User: How does a binder grip a surface that mixes aromatic and aliphatic side chains with acidic groups and exposed loop backbone? That is the problem at this site on a GNAT family N-acetyltransferase from Bacillales.

The target sequence: MLIRKAHETEYDEIRRGRIHAYEQYMEQLPEAHWYALKGTLSSGSELHAGAELFIAEAAGDIAGSAVLFPSQKAAYEWETGSLDYPELRMLAVNPLFRNQGVGKSLVLHCIQEAKEAGHSFIGLHTGEFMTDAIGLYERLGFERVPELDFSPLDDGITVKAFRREI

The starting minibinder, 86 residues long: SFEEAKEELFEKLSKNLTEEEKKVFKKMFNNFIKNYEEKKEKFGGVSVKTVASQFHYQLEAFFGLSEKLDPEKMLELAKELLKFLN

Structure prediction before any mutation:
Amino acid sequence: MLIRKAHETEYDEIRRGRIHAYEQYMEQLPEAHWYALKGTLSSGSELHAGAELFIAEAAGDIAGSAVLFPSQKAAYEWETGSLDYPELRMLAVNPLFRNQGVGKSLVLHCIQEAKEAGHSFIGLHTGEFMTDAIGLYERLGFERVPELDFSPLDDGITVKAFRREI
Amino acid sequence: SFEEAKEELFEKLSKNLTEEEKKVFKKMFNNFIKNYEEKKEKFGGVSVKTVASQFHYQLEAFFGLSEKLDPEKMLELAKELLKFLN
């Protein structure tokens, strides 16, 4: 399994793969919430923010992908203090490659990238319904940052913030 | 610039939105205002900037903006967007 930066020719496949990987949550979510989440996963807006897109390659296939989103200072050129760090977003594992360490490998790669870029922390936000992903993040040393939680829609669903010292 | 991004956003909102799309966007705008006010009251400036940045990202995701919005102005913008859809 190889973790590498995605090529531009792969971006459409990766976005479709995100939707496919996240379809497991569709029945757990209100219809409007799934619509909003699917829109975010497919938009390509992370590329405008200067984010880095990584893939896990296995057996000639894209087994998974992750986005390392820049810190707010890097993205917007203003100070946010000790809560200003890059974020892991849109972690997606192809269902055919689940339970093979793909998600773990992508997260560890993003941690290393953030560390090599000179950051002291890496953060993430994850839907409260993504219980397996939360378990992975906790095992990898991510801790809750409740002051950064938010609800994207008025539907009772919380996106939980985490961070890890690196 | 923020004014260019704001113009682009309102132009895209004026296109033919379905009733379901309008409903989703109204929920999004209302919920951002609520989150912003709660975070400002409970946690102060860093938390509100984070919430504003997340709202900015949502707007870019749905509308594909070519310019960056100003996170400092997002509360006012959200109120304007909500009025436009109501």

Reply: It has to cover the nonpolar patches while offering hydrogen bonds to the polar groups it shields from water. Every structure and every verdict on binding here comes from prediction, not measurement.

User: Each trial is compared with the running best, initially the starting design. What do N35H, S53E, A61L and K68S do together?

Reply: Predicted affinity decreases sharply, so the start is retained. There, binder N35 and K68 hydrogen-bond to the target backbone at S151 and A75, binder S53 bonds to target Q72, and binder A61 rests against target T40. The variant cannot be placed reliably on the target, so its contacts are unknown and no single edit can be blamed.

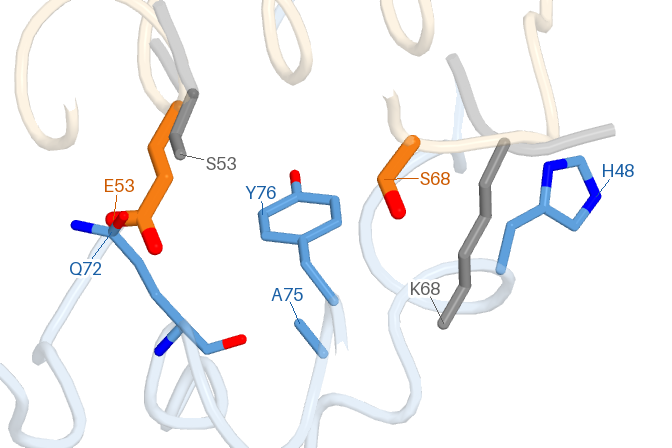
S53E and K68S, laid onto the earlier pose near target H48, Q72, A75 and Y76, with old side chains gray, new ones orange and target residues blue. Each close-up shows one of several predicted models, with close polar atoms joined by dashes; the text goes by what most predictions agree on, which may be fewer bonds.

User: What about K49A, in helix 3?

Reply: It comes out far ahead in the prediction and becomes the running best. The lysine bonds to the backbone of target E79 and leans on T80. Alanine instead meets target W78, as does binder A52, while binder M28 reaches target L153. A short side chain plausibly lets this helix settle against the tryptophan ring.

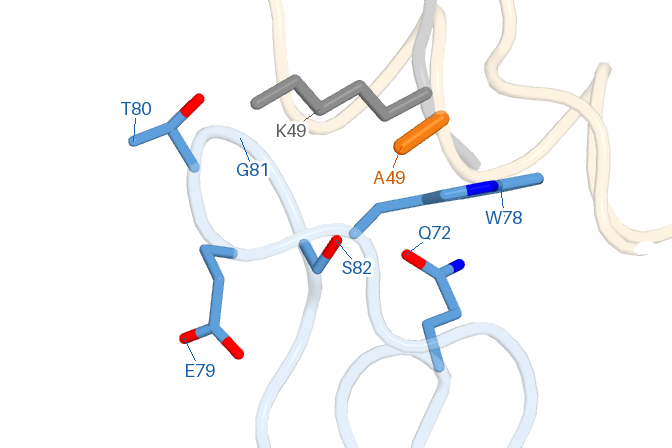
K49A beside target W78, E79 and T80.

User: And V46E, in the same helix?

Reply: The calculation disfavors it, so valine stays. Valine touches target G81 and L83; glutamate keeps G81 and bonds to the backbone of S82, but leaves L83. Binder S47 and T50 also lose their hold on target E147 and L148. In this background, the new hydrogen bond apparently fails to repay those losses.

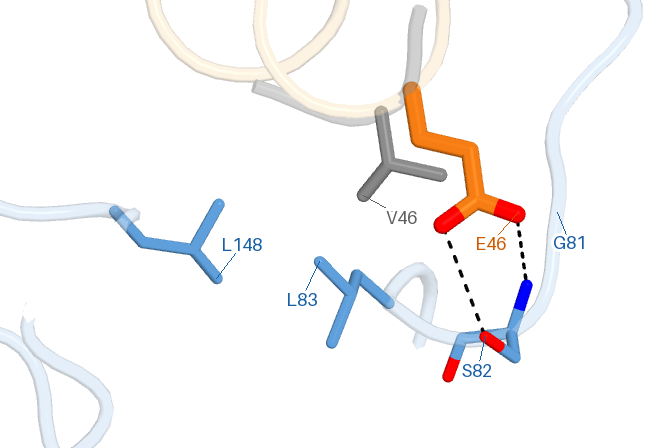
V46E near target G81, S82, L83 and L148.

User: How does A49L fare?

Reply: The predicted effect is negative, and alanine remains. Leucine lies against target T80 instead of W78, and its backbone bonds to target Q72, while binder S47 loses its bond to target E147. Both longer residues tried here contact T80 and trail alanine, suggesting that small size matters more than added hydrophobic surface.

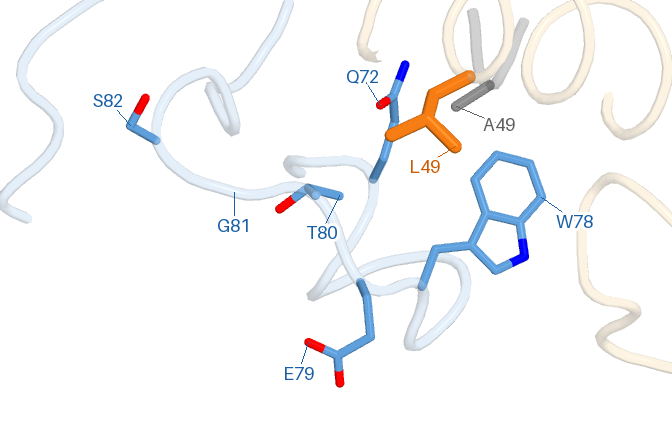
A49L among target Q72, W78 and T80.

User: What happens with E60P?

Reply: It is predicted to be strongly deleterious and is dropped. The glutamate sits against target S45, whereas the proline variant has no dependable bound arrangement. Proline lacks the amide hydrogen that helical bonding uses, so it may distort helix 3, which carries much of the interface.

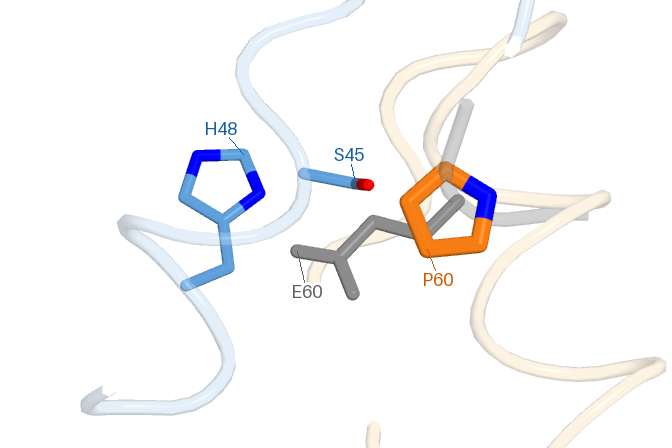
E60P near target S45 and H48.

User: What does N31S do in helix 2?

Reply: Predicted affinity increases, making this the running best. Asparagine hydrogen-bonds to the target backbone at S151, P152 and D154; serine does so at S151, L153 and D154. Binder K27 now meets target L153, and binder N35 meets F150, though binder M28 slips off L153. The compact hydroxyl may let this target loop fit more snugly while still satisfying its backbone.

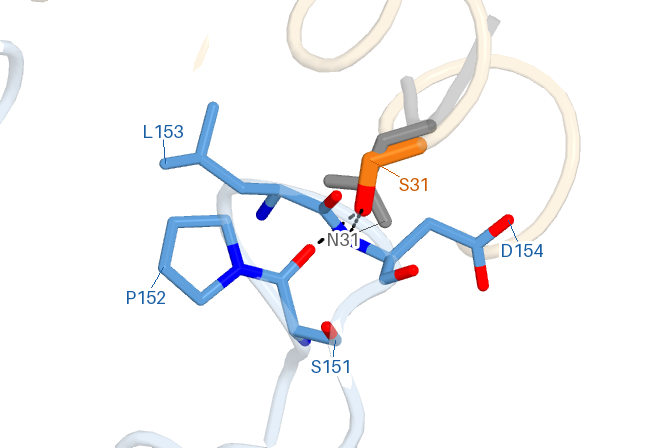
N31S beside target S151, P152, L153 and D154.

User: And K27L, one turn away?

Reply: It is predicted to be neutral, so lysine stays. Both side chains touch target L153. Leucine adds contact with target D154, including a bond between their backbones, but binder S31 loses its own bond to that residue. The gains and losses may simply cancel.

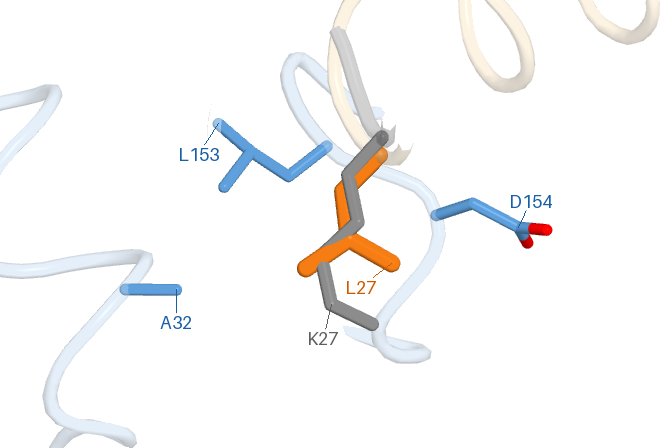
K27L with target A32, L153 and D154.

User: What comes of combining K27V, M28L, A52V and A61E?

Reply: The set falls far behind in the prediction and is discarded. Binder V27 and V52 keep their predecessors' partners, target L153 and W78, and binder L28 firms up a marginal contact with L153. Glutamate at binder position 61 adds hydrogen bonds to target T40, while binder S31 loses its bond to target S151. Crowding a charge into alanine's place could be costly, but this trial does not isolate that edit.

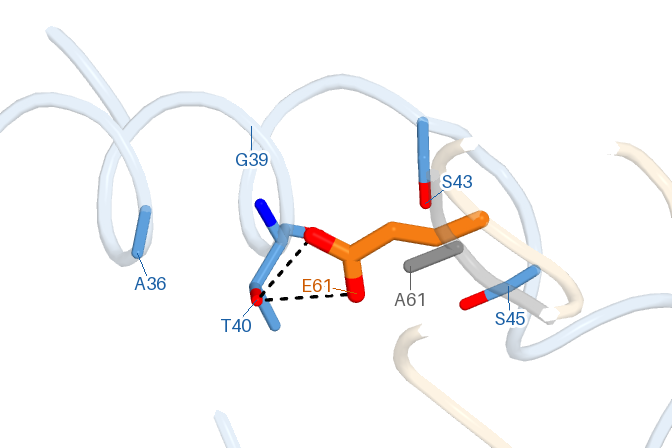
A61E near target T40, S43 and S45.

User: How about N30T, S31Q, K39Y and F43R, all in helix 2?

Reply: The calculation strongly disfavors them, and none is kept. Binder position 30 loses its hydrogen bond to target D154, and glutamine at 31 retains only the D154 bond among serine's links to the target backbone. Tyrosine at 39 gives up lysine's bond to target E147, and arginine at 43 only grazes that residue, which phenylalanine covers. Weaker anchoring along this stretch is a likely cause, though the edits cannot be separated.

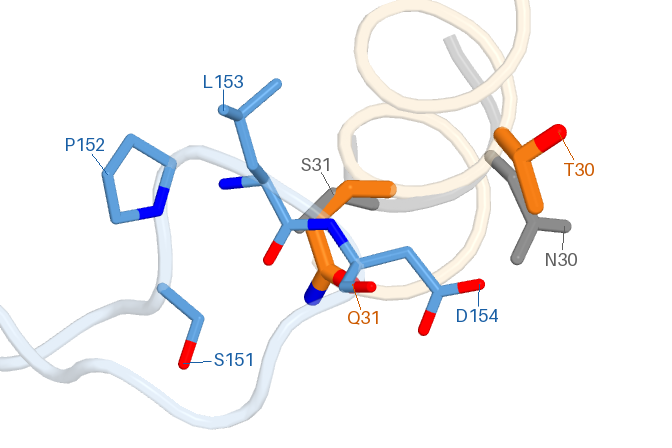
S31Q and N30T alongside target S151, P152, L153 and D154.

User: What do L17F, K27L, V46E and A52S do together?

Reply: They are favored by the calculation, and all four enter the running best. Binder F17, in a loop, brushes target Y35, where leucine has no steady contact. Binder L27 again adds target D154, and S52 keeps alanine's contact with target W78. Binder E46 this time holds target L83 and forms a backbone bond with G81. Elsewhere, binder F25 reaches target Y35 and binder Y57 bonds to the target's own E46. Individually, K27L is neutral and V46E unfavorable in their earlier trials, so the gain can only be assigned to the combination.

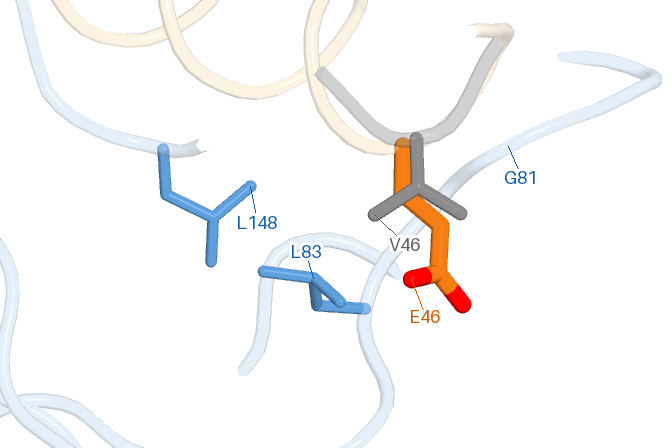
V46E beside target G81, L83 and L148.

User: What is the effect of S53T?

Reply: Predicted affinity is essentially unchanged, and serine stays. Serine in helix 3 touches target Y76 and W78, threonine only Y76, and binder Y57 loses its bonds to target E46. The contacts do not explain why these losses cost so little.

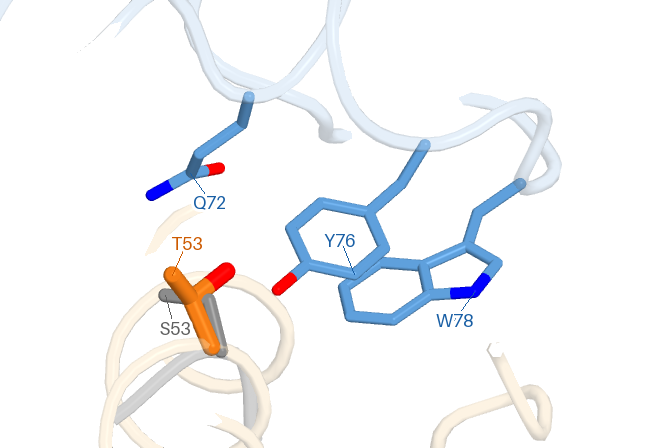
S53T near target Q72, Y76 and W78.

User: What if binder position 46 goes back, with E46V?

Reply: The two come out level in the prediction, so glutamate is carried on. Valine touches the same target residues, G81 and L83, without the backbone bond. Glutamate therefore seems unnecessary for the four-edit gain, and its earlier penalty appears to depend on the surrounding sequence.

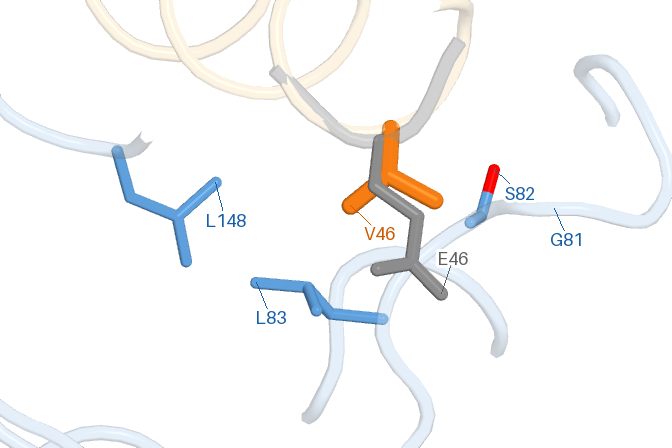
E46V with target G81, S82 and L83.

User: And K68I, in the loop after helix 3?

Reply: The calculation has no real preference, leaving lysine in place. Isoleucine gives up the bond to the backbone of target A75 but still lies against Y76. Either side chain can offer hydrocarbon to that ring, which may be enough here.

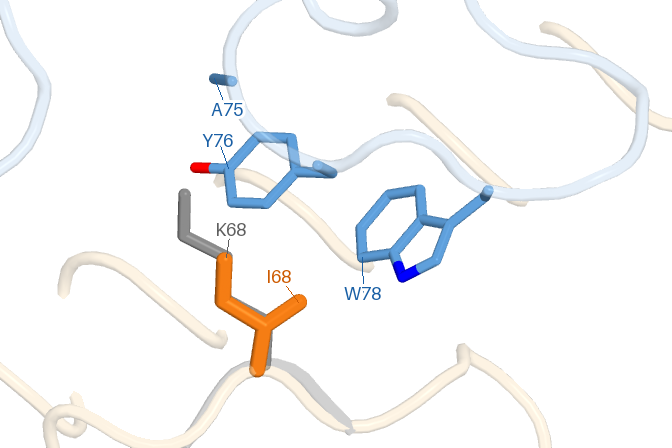
K68I near target A75, Y76 and W78.

User: How do K34R, K39L, S52F and L69Y fare?

Reply: Predicted affinity drops steeply, and the running best stands. Binder R34 preserves the salt bridge to target D154, but leucine at 39 cannot make lysine's hydrogen bonds to the target backbone at E147 and D149. Binder F52 spreads across target Y76 and W78, while binder A49 and position 69 both lose W78. Lost polar anchoring and crowding at the tryptophan are both plausible causes.

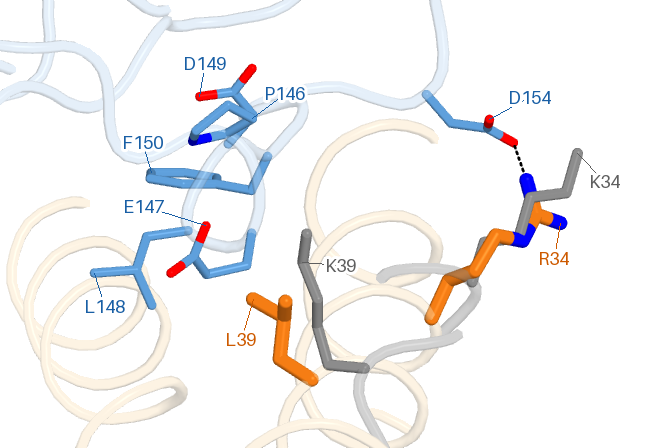
K39L and K34R near target E147, D149, F150 and D154.

User: What does L69Y do alone?

Reply: Its predicted effect is negligible, and leucine is retained. Either residue bonds to target W78 through the binder's loop backbone, which probably makes the side chain less important. This points to the other edits, or their combination with it, as the source of the preceding drop.

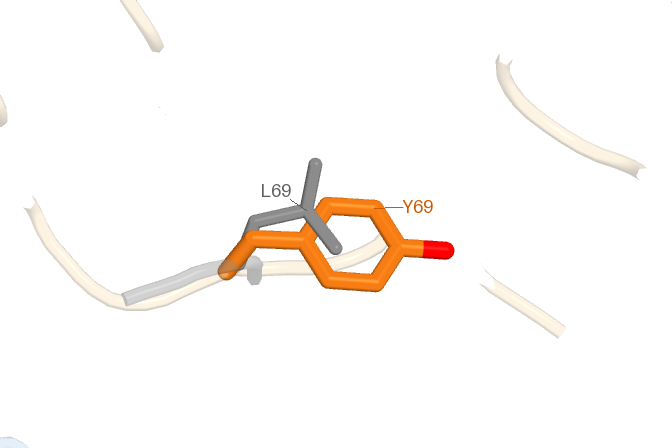
L69Y, with no target residue close enough to be drawn.

User: Which design ranks highest overall?

Reply: The one carrying L17F, K27L, N31S, V46E, K49A and A52S, which is far ahead of the start in predicted affinity.

Its sequence: SFEEAKEELFEKLSKNFTEEEKKVFKLMFNSFIKNYEEKKEKFGGESVATVSSQFHYQLEAFFGLSEKLDPEKMLELAKELLKFLN

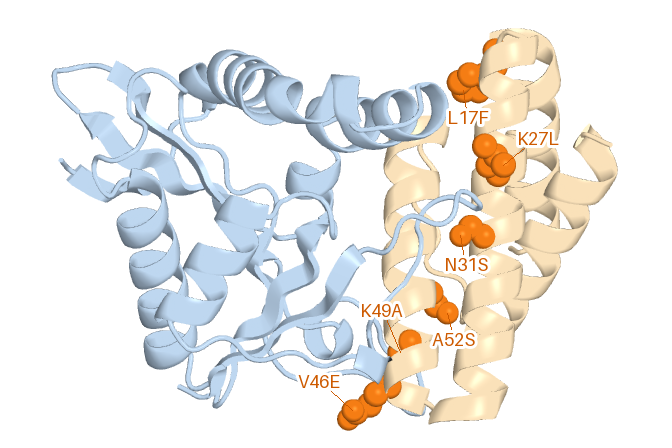
The whole final complex, with the target pale blue, the binder pale orange and side chains that differ from the start as orange spheres.

User: What does this target want from a binder?

Reply: The predictions most clearly favor small side chains facing two target loops: alanine at binder position 49, against W78, and serine at 31, bonding to the backbone around S151 and L153. Single edits support both.

The favored design also lines helix 2 with polar partners: binder N30 and K34 for target D154, N35 for the backbone of target S151, and K39 for that of target E147 and D149. Nonpolar and aromatic residues supply the packing, with binder V24, F25 and F62 around target Y35, binder H56 on target Y76, and binder Y57 on target F69 and M90. These roles rest on modelled contacts and, at most, grouped edits.

The calculation tolerates the single swaps tried at binder positions 27, 53, 68 and 69, while the preference at 46 depends on context. It disfavors long side chains at 49 and proline at 60 in helix 3. Less certainly, because those edits come in groups, it argues against bulk at 52 or 61 and against replacing the lysine at 39.